# Substitutions in a nanobody designed against an Hpt domain protein

The target was an Hpt domain-containing protein from Candidatus Kryptonium thompsoni, and the sequence used may represent a single domain of it. The binder was a nanobody (VHH) of 126 residues.

Target sequence: MGDIPADEWKKLIKFFIDTAEEKVNQMKKALETKDLKVIQLYAHQLKGSGEAFGFQEITEISELIEQKCILDSCSDDELCKMIQKLSDTIEKFKSRYIN

Starting nanobody: QVQLVESGGGLVQAGGSLRLSCAVSGRTDSVISVGWFRQAPGKEREFVATIGWDIPRTLYADSVKGRFTISRDTAKNMVFLQMNSLKIEDTALYYCAVIRNVDYLNGRRPEEYDYWGQGTQVTVSS

Computed backbone of the complex, before any changes:
Amino acid sequence: MGDIPADEWKKLIKFFIDTAEEKVNQMKKALETKDLKVIQLYAHQLKGSGEAFGFQEITEISELIEQKCILDSCSDDELCKMIQKLSDTIEKFKSRYIN
Amino acid sequence: QVQLVESGGGLVQAGGSLRLSCAVSGRTDSVISVGWFRQAPGKEREFVATIGWDIPRTLYADSVKGRFTISRDTAKNMVFLQMNSLKIEDTALYYCAVIRNVDYLNGRRPEEYDYWGQGTQVTVSS
Repeated sequence: MGDIPADEWKKLIKFFIDTAEEKVNQMKKALETKDLKVIQLYAHQLKGSGEAFGFQEITEISELIEQKCILDSCSDDELCKMIQKLSDTIEKFKSRYIN
Repeated sequence: QVQLVESGGGLVQAGGSLRLSCAVSGRTDSVISVGWFRQAPGKEREFVATIGWDIPRTLYADSVKGRFTISRDTAKNMVFLQMNSLKIEDTALYYCAVIRNVDYLNGRRPEEYDYWGQGTQVTVSS
């Protein structure tokens, strides 16, 4: 990522955060029905876009969620906690970057 | 409500290296970027490098590219400036500073920075 003007960079960050919120909301809904494939899909998408933007924390949490869904290797409670951590992280960035 | 404390300055021979540290405390939840500036006697404060807090994009002044590296450790609330191949012209008081306004993400100007440290002296001798 080169020298993007600050106002354009702010718009890109806002777009990322808005779409990340929606994906996390869909993960929360999918957890209610234990639909691991939907959770996996949105986690995979957030990992990819997090890498592209450089949001390391979002990328790392999303990768963990994706891996746990692929392996079917954690309880619903553990998955809920990881999804909530991702949600909390996105809200933190929203408050920093979107007034 | 953000406090910044620089350390790591000192006297070094030309060609040598120093690592500066900046401890960031207080309301760190509002930090967007952290930058390093320097001021030589009789000169205006000059941009050196900046790094984004959550997105660690870096920008450097042309005069330090390839010699200086900015990095940060968000778990420890620290920012570092590794200075290699130091020149006599690098002699200055080095300040770290914080941007809290998202409109200044690429901030290269001192007026874009909200909080400043007291500075740490770097002196490069021949």

The site combined helical residues of the target, including Trp9, Lys10, Ile13, Phe93, Arg96 and Tyr97, with its N-terminal segment and a loop carrying Gly54 and Phe55. It thus presented aromatic and aliphatic surfaces, positive charges and exposed backbone. All three of the nanobody's binding loops, CDR1, CDR2 and CDR3, touched it in the starting model. Residues are numbered sequentially along each chain, without an antibody numbering scheme.

Every structure and every change in binding described here came from computation, not experiment. In each round, a script made substitutions in the current lead, the best nanobody up to that point, and the variant was compared with that lead.

## Round 1: I55E

The first substitution put glutamate in place of Ile55 in CDR2, which rested against the target's Trp9, Ile13, Gly54 and Phe55. The variant underperformed the starting design in silico and was set aside.

It could not be placed on the target with confidence. A carboxylate gives up favorable interactions with water when it is buried, and this largely nonpolar patch probably offered little in return.

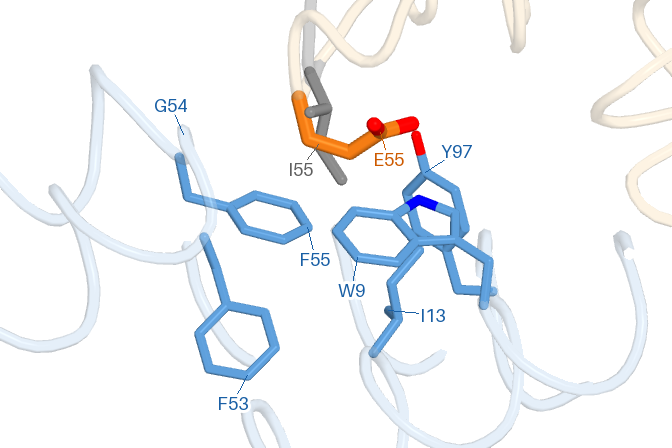
The I55E substitution near target Trp9, Ile13, Gly54 and Phe55, with the old side chain in gray, the new one in orange and target residues in blue. Throughout, dashed lines are the polar contacts of just the one model drawn; the text goes by what most predictions agree on, which may be fewer bonds.

## Round 2: I32V and R57G

Ile32 in CDR1, which lay against the target's Arg96 and Tyr97, was shortened to valine. Arg57 in CDR2, which contacted target Trp9 and hydrogen-bonded to the backbone of target Gly2, became glycine. Together, the substitutions underperformed in silico, so the starting design remained the lead.

No reliable binding arrangement emerged. Valine has less reach than isoleucine, and glycine has no side chain to do arginine's work, so either change could have been responsible.

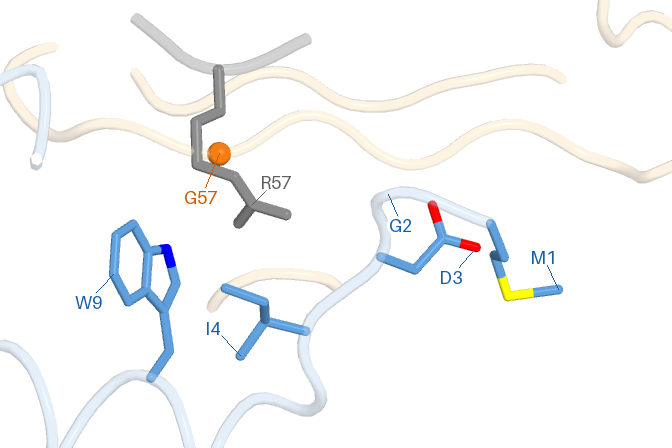
The R57G substitution, with target Trp9 and the segment from Met1 to Ile4.

## Round 3: I32T

This time Ile32 alone was changed, placing threonine at its contact with the target's Arg96 and Tyr97. In silico, the variant underperformed the current lead and was not kept.

Its position on the target was again uncertain. Threonine branches as isoleucine does, but it is shorter and bears a hydroxyl. It probably covered the tyrosine ring and the nonpolar stem of the arginine less well.

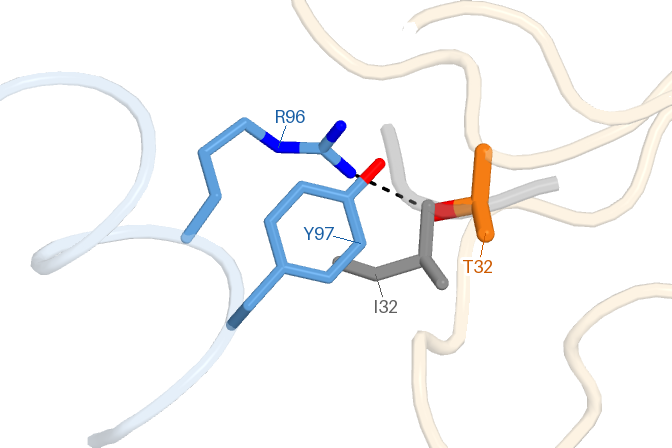
The I32T substitution beside target Arg96 and Tyr97.

## Round 4: P56R

Pro56 in CDR2, which only grazed the target's Gly54, was replaced by arginine. This variant outperformed the starting design in silico by a wide margin and became the current lead.

The backbone of Arg56 formed a hydrogen bond with the backbone of target Gly54. Nearby, the nanobody's Ile55 gained contact with target Tyr97 and left Trp9. Its Asp54 stopped packing against target Arg96 while keeping their salt bridge, and its Val102 lost touch with target Lys10.

Proline lacks a backbone NH and restricts the shape of a loop. Removing it plausibly let CDR2 pair with the target's main chain, so the gain may have owed more to losing proline than to adding a charge.

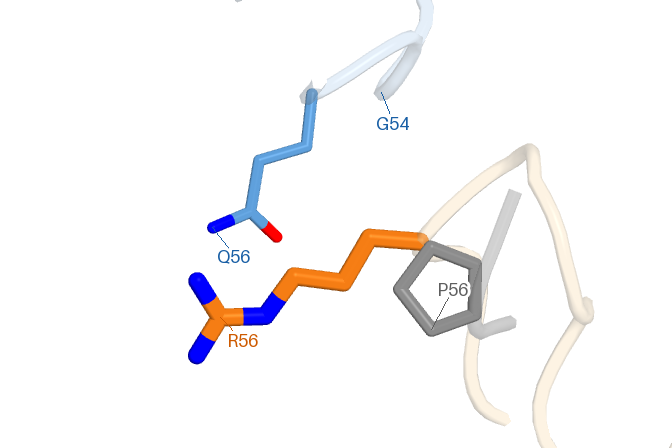
The P56R substitution, with target Gly54 and Gln56.

## Round 5: D54A and L105K

Asp54 in CDR2 formed a salt bridge with the target's Arg96, hydrogen-bonded to its Tyr97, and lay against both Tyr97 and Phe93. It became alanine, while Leu105 in CDR3, which rested on target Trp9, became lysine. The pair underperformed badly in silico and was discarded.

The modelling gave no trustworthy complex. Alanine could make neither of the aspartate's polar interactions, and lysine brought a positive charge to a nonpolar contact near target Lys10. Both were plausible liabilities, but this round could not separate them.

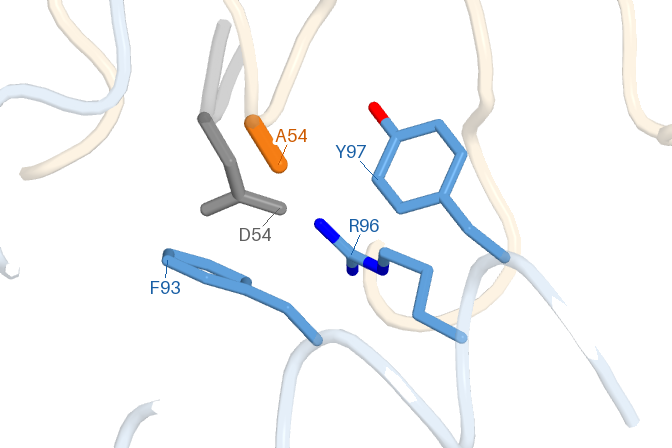
The D54A substitution among target Phe93, Arg96 and Tyr97.

## Round 6: D54G and R56Y

Glycine replaced Asp54, the nanobody's partner for target Phe93, Arg96 and Tyr97. Tyrosine replaced Arg56, whose backbone bonded to target Gly54. The current lead stayed in place, because this combination greatly underperformed it in silico.

No dependable placement was found. Glycine removed the carboxylate and may also have loosened the loop. Tyrosine could in principle have kept the backbone bond, but its own effect remained unknown.

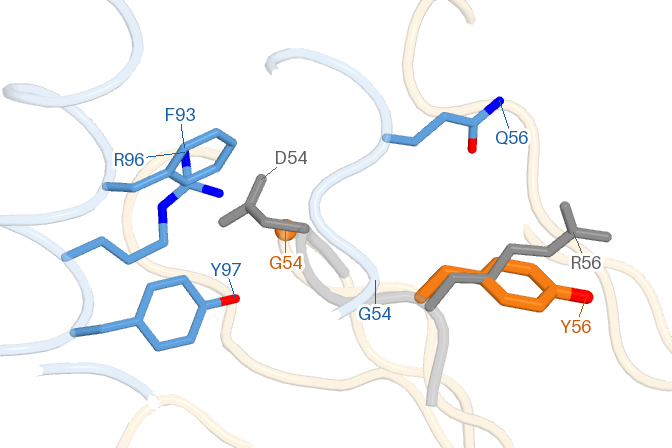
The D54G and R56Y substitutions, with target Gly54, Gln56, Phe93, Arg96 and Tyr97.

## Round 7: D103E

Asp103 in CDR3, which formed a salt bridge with the target's Lys10, was lengthened to glutamate. The variant roughly matched the current lead in silico, and aspartate was retained.

Glu103 preserved the salt bridge and also packed against the lysine, while the nanobody's Arg57 lost its hydrogen bond to the backbone of target Gly2. Lysine is long and flexible, which may explain why either acid could serve.

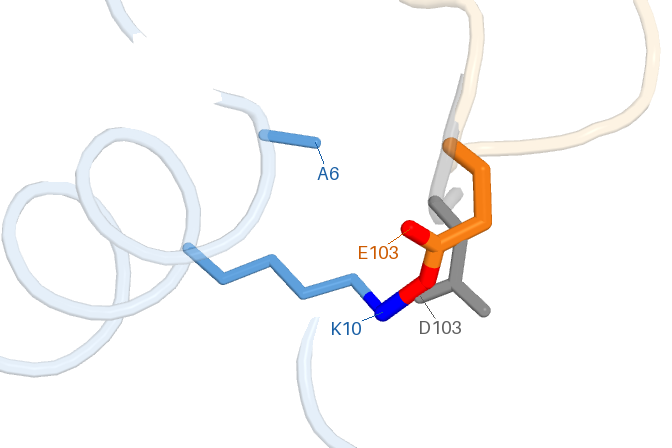
The D103E substitution near target Ala6 and Lys10.

## Round 8: D54P

The next substitution put proline at position 54, where the nanobody's aspartate engaged target Phe93, Arg96 and Tyr97. It underperformed severely in silico and went no further.

The variant had no convincing position on the target. With only one residue changed, the loss could be traced to position 54. However, proline both removed the carboxylate and constrained the backbone, and either effect might have mattered.

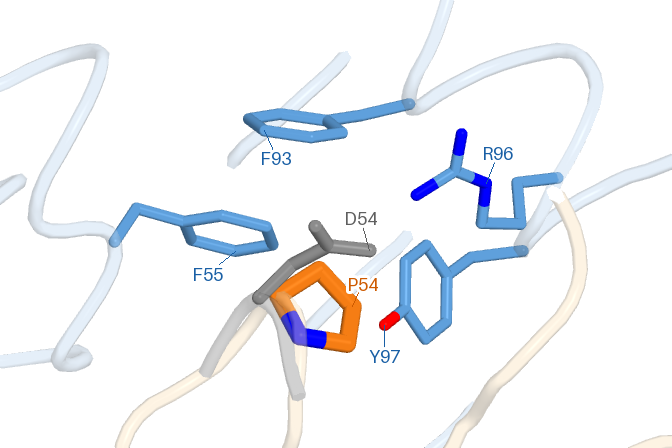
The D54P variant laid onto the earlier design's pose, with target Phe55, Phe93, Arg96 and Tyr97.

## Round 9: L105I

Leu105 in CDR3, lying against the target's Trp9, was exchanged for its isomer, isoleucine. The new design outperformed the current lead in silico and took its place, carrying P56R and L105I.

Ile105 touched target Ala6 as well as Trp9. The nanobody's Val102 regained contact with target Lys10, and its Asn106 formed a hydrogen bond to the backbone of target Ile4. Isoleucine branches closer to the main chain than leucine does, and that shape probably seated this stretch of CDR3 more snugly against the helix.

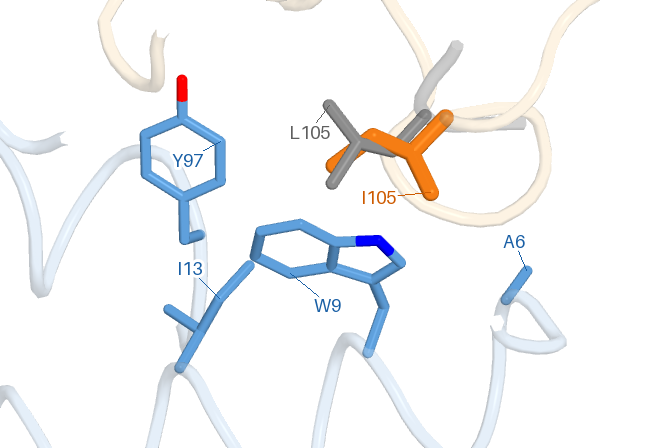
The L105I substitution, with target Ala6, Trp9, Ile13 and Tyr97.

## Round 10: D54S

Serine was tried in place of the nanobody's Asp54, which still bridged to target Arg96, bonded to Tyr97 and touched Phe93. In silico, this variant underperformed by a large margin, leaving the lead unchanged.

Ser54 still lay against both aromatic residues and made a hydrogen bond to Arg96, but the salt bridge and the hydrogen bond to Tyr97 were gone. A small, neutral polar group was apparently not enough. The comparison pointed to the carboxylate, with its charge and its reach to both partners, as the important feature.

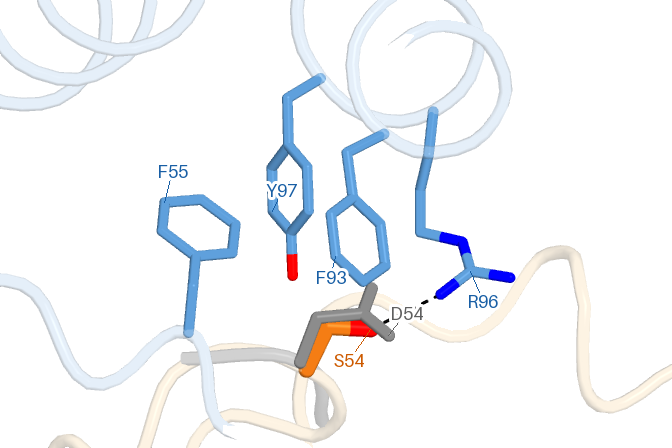
The D54S substitution, with target Phe55, Phe93, Arg96 and Tyr97.

## Round 11: G52L

Gly52 in CDR2 had no lasting contact with the target and was changed to leucine. The two designs performed about equally in silico, so the substitution was not adopted.

Leu52 did not engage the target either. The nanobody's Arg56 came to rest against target Gly54, while its Ile55 lost contact with target Tyr97. The added bulk seemed to be accommodated by small shifts that brought no net benefit.

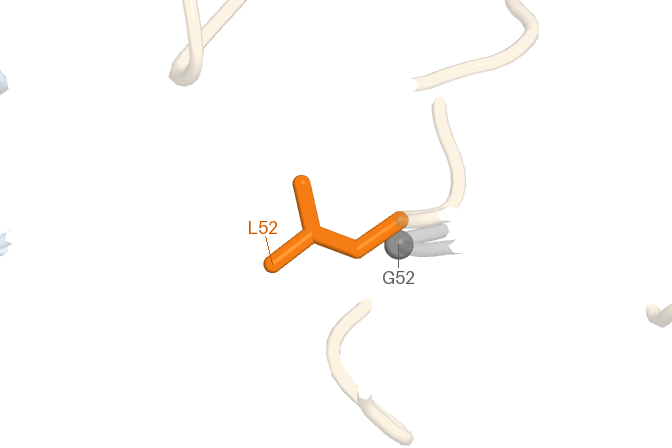
The G52L substitution, with no target residue close enough to be drawn.

## Round 12: V31Y

Val31 in CDR1, which made only glancing contact with the target's Arg96, was enlarged to tyrosine. The result underperformed the current lead in silico, and valine stayed.

Tyr31 made no more of Arg96 than valine had, although Arg72 in the nanobody's framework gained a hydrogen bond to target Gln56. These contacts did not explain the decline.

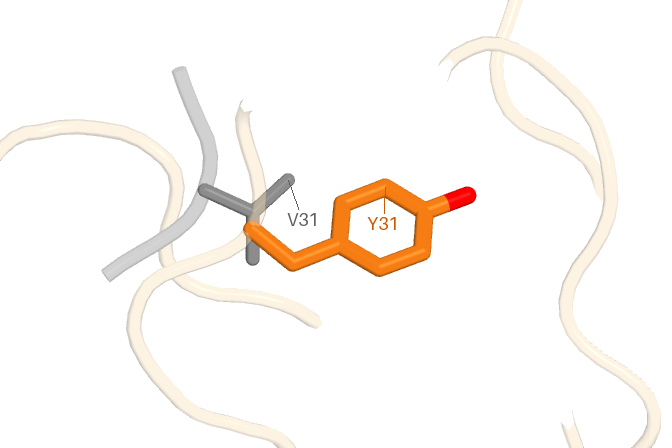
The V31Y substitution, with no target residue near enough to appear.

## Round 13: R56S and I105L

Arg56 in CDR2, bonded through its backbone to target Gly54, became serine. Ile105 in CDR3, which touched target Ala6 and Trp9, reverted to leucine. This double variant underperformed in silico, and neither substitution was carried forward.

Ser56 kept the backbone hydrogen bond, showing that the bond did not require arginine. Leu105 touched Trp9 but no longer Ala6. In light of round 9, the reversion could account for the decline, though a cost from serine could not be excluded.

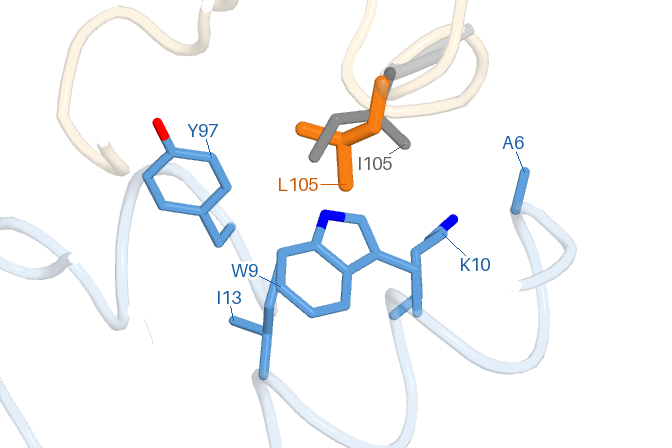
The I105L substitution, with target Ala6, Trp9, Lys10, Ile13 and Tyr97.

## Round 14: S33T

Ser33 in CDR1, which had no persistent contact with the target, was replaced by threonine. The variant outperformed the current lead in silico, and S33T joined P56R and L105I in the new lead.

Thr33 also stayed clear of the target, so the contacts offered no explanation. Its extra methyl group might have steadied the loop next to Ile32, but that was conjecture.

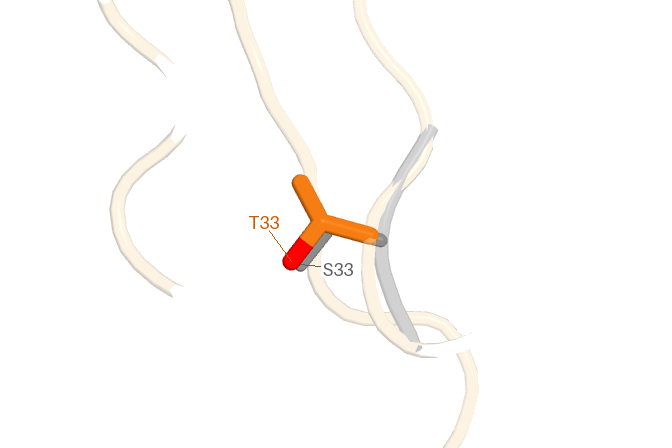
The S33T substitution, with no target residue within drawing range.

## Round 15: D54Y

The nanobody's Asp54 now lay against target Phe55, Phe93, Arg96 and Tyr97, with its salt bridge and hydrogen bond intact. Tyrosine was substituted for it. The variant greatly underperformed in silico and was dropped.

Its binding arrangement could not be confidently predicted. Although a ring might seem suited to such aromatic surroundings, tyrosine lacked the charge to pair with Arg96 and may have been too large. As with serine, the loss of the carboxylate was a likely cause.

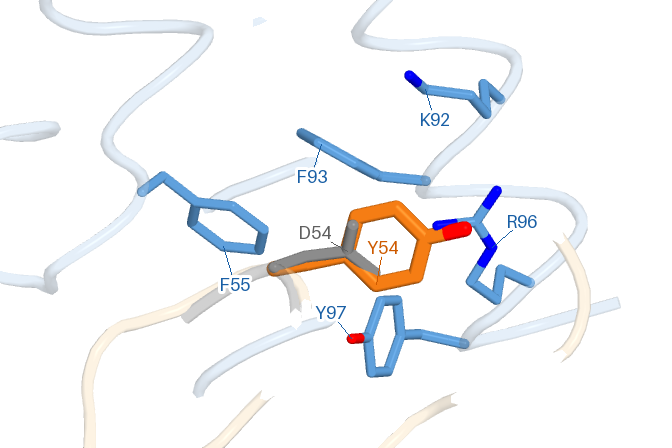
The D54Y variant laid onto the earlier design's pose, with target Phe55, Lys92, Phe93, Arg96 and Tyr97.

## Round 16: T28M and L59H

Thr28 in CDR1, which made no regular target contact, became methionine. Leu59 in CDR2, which rested against the target's Asp3, became histidine. The pair outperformed the current lead in silico, and both substitutions were carried forward.

Met28 brushed target Arg96, and His59 lightly touched target Gly2. The nanobody's Arg72 gained a hydrogen bond to target Gln56, and its Val102 gained contact with target Tyr97. The benefit may have been indirect, and neither substitution could be credited alone. The Arg72 bond had also appeared in the underperforming V31Y variant, so it did not guarantee a gain.

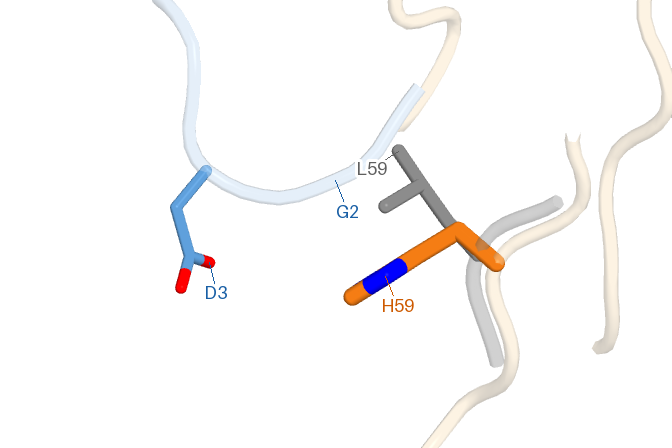
The L59H substitution near target Gly2 and Asp3.

## Round 17: I32L

Leucine replaced Ile32 in CDR1, which still lay against the target's Arg96 and Tyr97. Isoleucine was kept, as the variant underperformed in silico.

Leu32 touched Tyr97 but lost Arg96. The nanobody's Asp54 also stopped packing against Arg96, while its Ile105 gained contact with Tyr97. Leucine matches isoleucine in size and hydrophobicity, so shape was the likely difference. Together with the threonine result, this suggested that the position needed both isoleucine's nonpolar bulk and its branching.

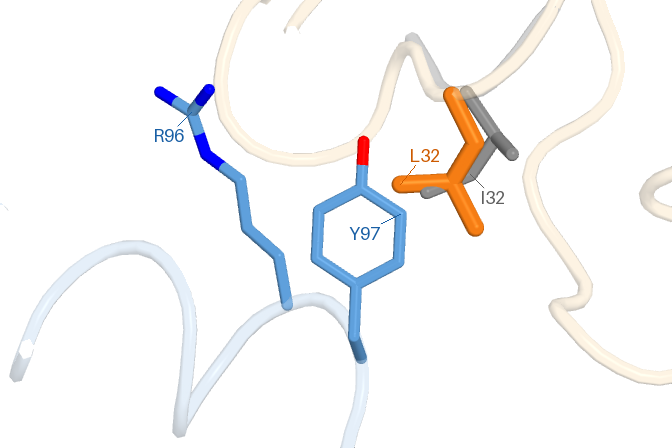
The I32L substitution beside target Arg96 and Tyr97.

## Round 18: N106D

Asn106 in CDR3, which hydrogen-bonded to the backbone of the target's Ile4, was changed to aspartate. This substitution underperformed heavily in silico and was rejected.

Asp106 held no stable contact with the target, and the neighboring Ile105 lost touch with target Ala6. Asparagine's amide can donate a hydrogen bond to a backbone carbonyl, whereas a carboxylate cannot. The loss of that donor, perhaps compounded by repulsion from target Asp3, probably loosened this part of CDR3.

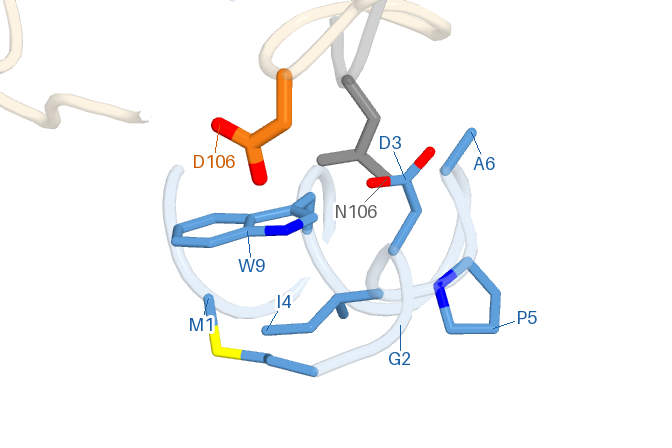
The N106D substitution, with target Met1 through Ala6 and Trp9.

## The final design

The best design overall was the lead from round 16, carrying T28M, S33T, P56R, L59H and L105I. It far outperformed the starting nanobody in silico, and its interface was predicted with confidence.

Final nanobody: QVQLVESGGGLVQAGGSLRLSCAVSGRMDSVITVGWFRQAPGKEREFVATIGWDIRRTHYADSVKGRFTISRDTAKNMVFLQMNSLKIEDTALYYCAVIRNVDYINGRRPEEYDYWGQGTQVTVSS

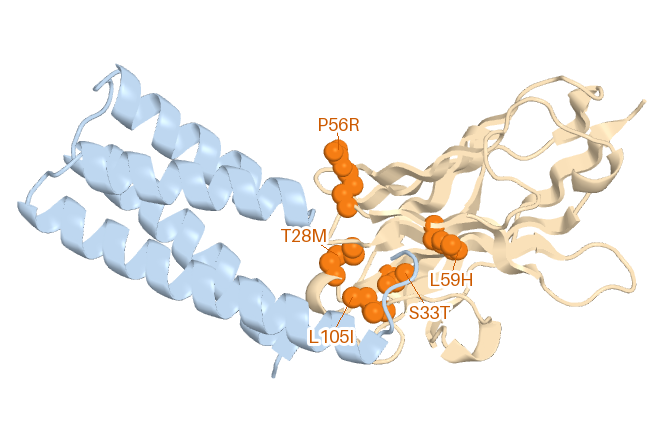
The whole final complex, with the target in pale blue, the nanobody in pale orange and the side chains that differ from the start as orange spheres.

## What the predictions favored at this site

In CDR2, the predictions favored aspartate at position 54, pairing with target Arg96 and Tyr97 beside Phe93. Every variant lacking it fared far worse. Position 55 suited a hydrophobic residue, with isoleucine finally contacting target Ile13, Phe53, Gly54, Phe55 and Tyr97. Position 56 needed a backbone able to bond with target Gly54, and arginine was the best residue tried. Arg57 ended against target Trp9 and bonded to the backbone of Ala52 and Phe53, though it was never changed alone.

In CDR1, isoleucine was preferred at position 32, against target Arg96 and Tyr97. In CDR3, the models favored isoleucine at 105, covering target Met1, Ala6 and Trp9, and asparagine at 106 as a likely donor to the backbone of target Ile4. Either acid at 103 could pair with target Lys10. The nanobody's Val102, Arg108 and Arg72 also made contacts but were not varied, while Thr33 and the Met28 and His59 pair helped for reasons that remained unclear.

The predictions argued against giving up the nanobody's carboxylate at 54, introducing one at 55 or 106, keeping proline at 56, or placing tyrosine at 31. They also cautioned against treating leucine and isoleucine as interchangeable at 32 and 105, where the site appeared to distinguish side chains by shape.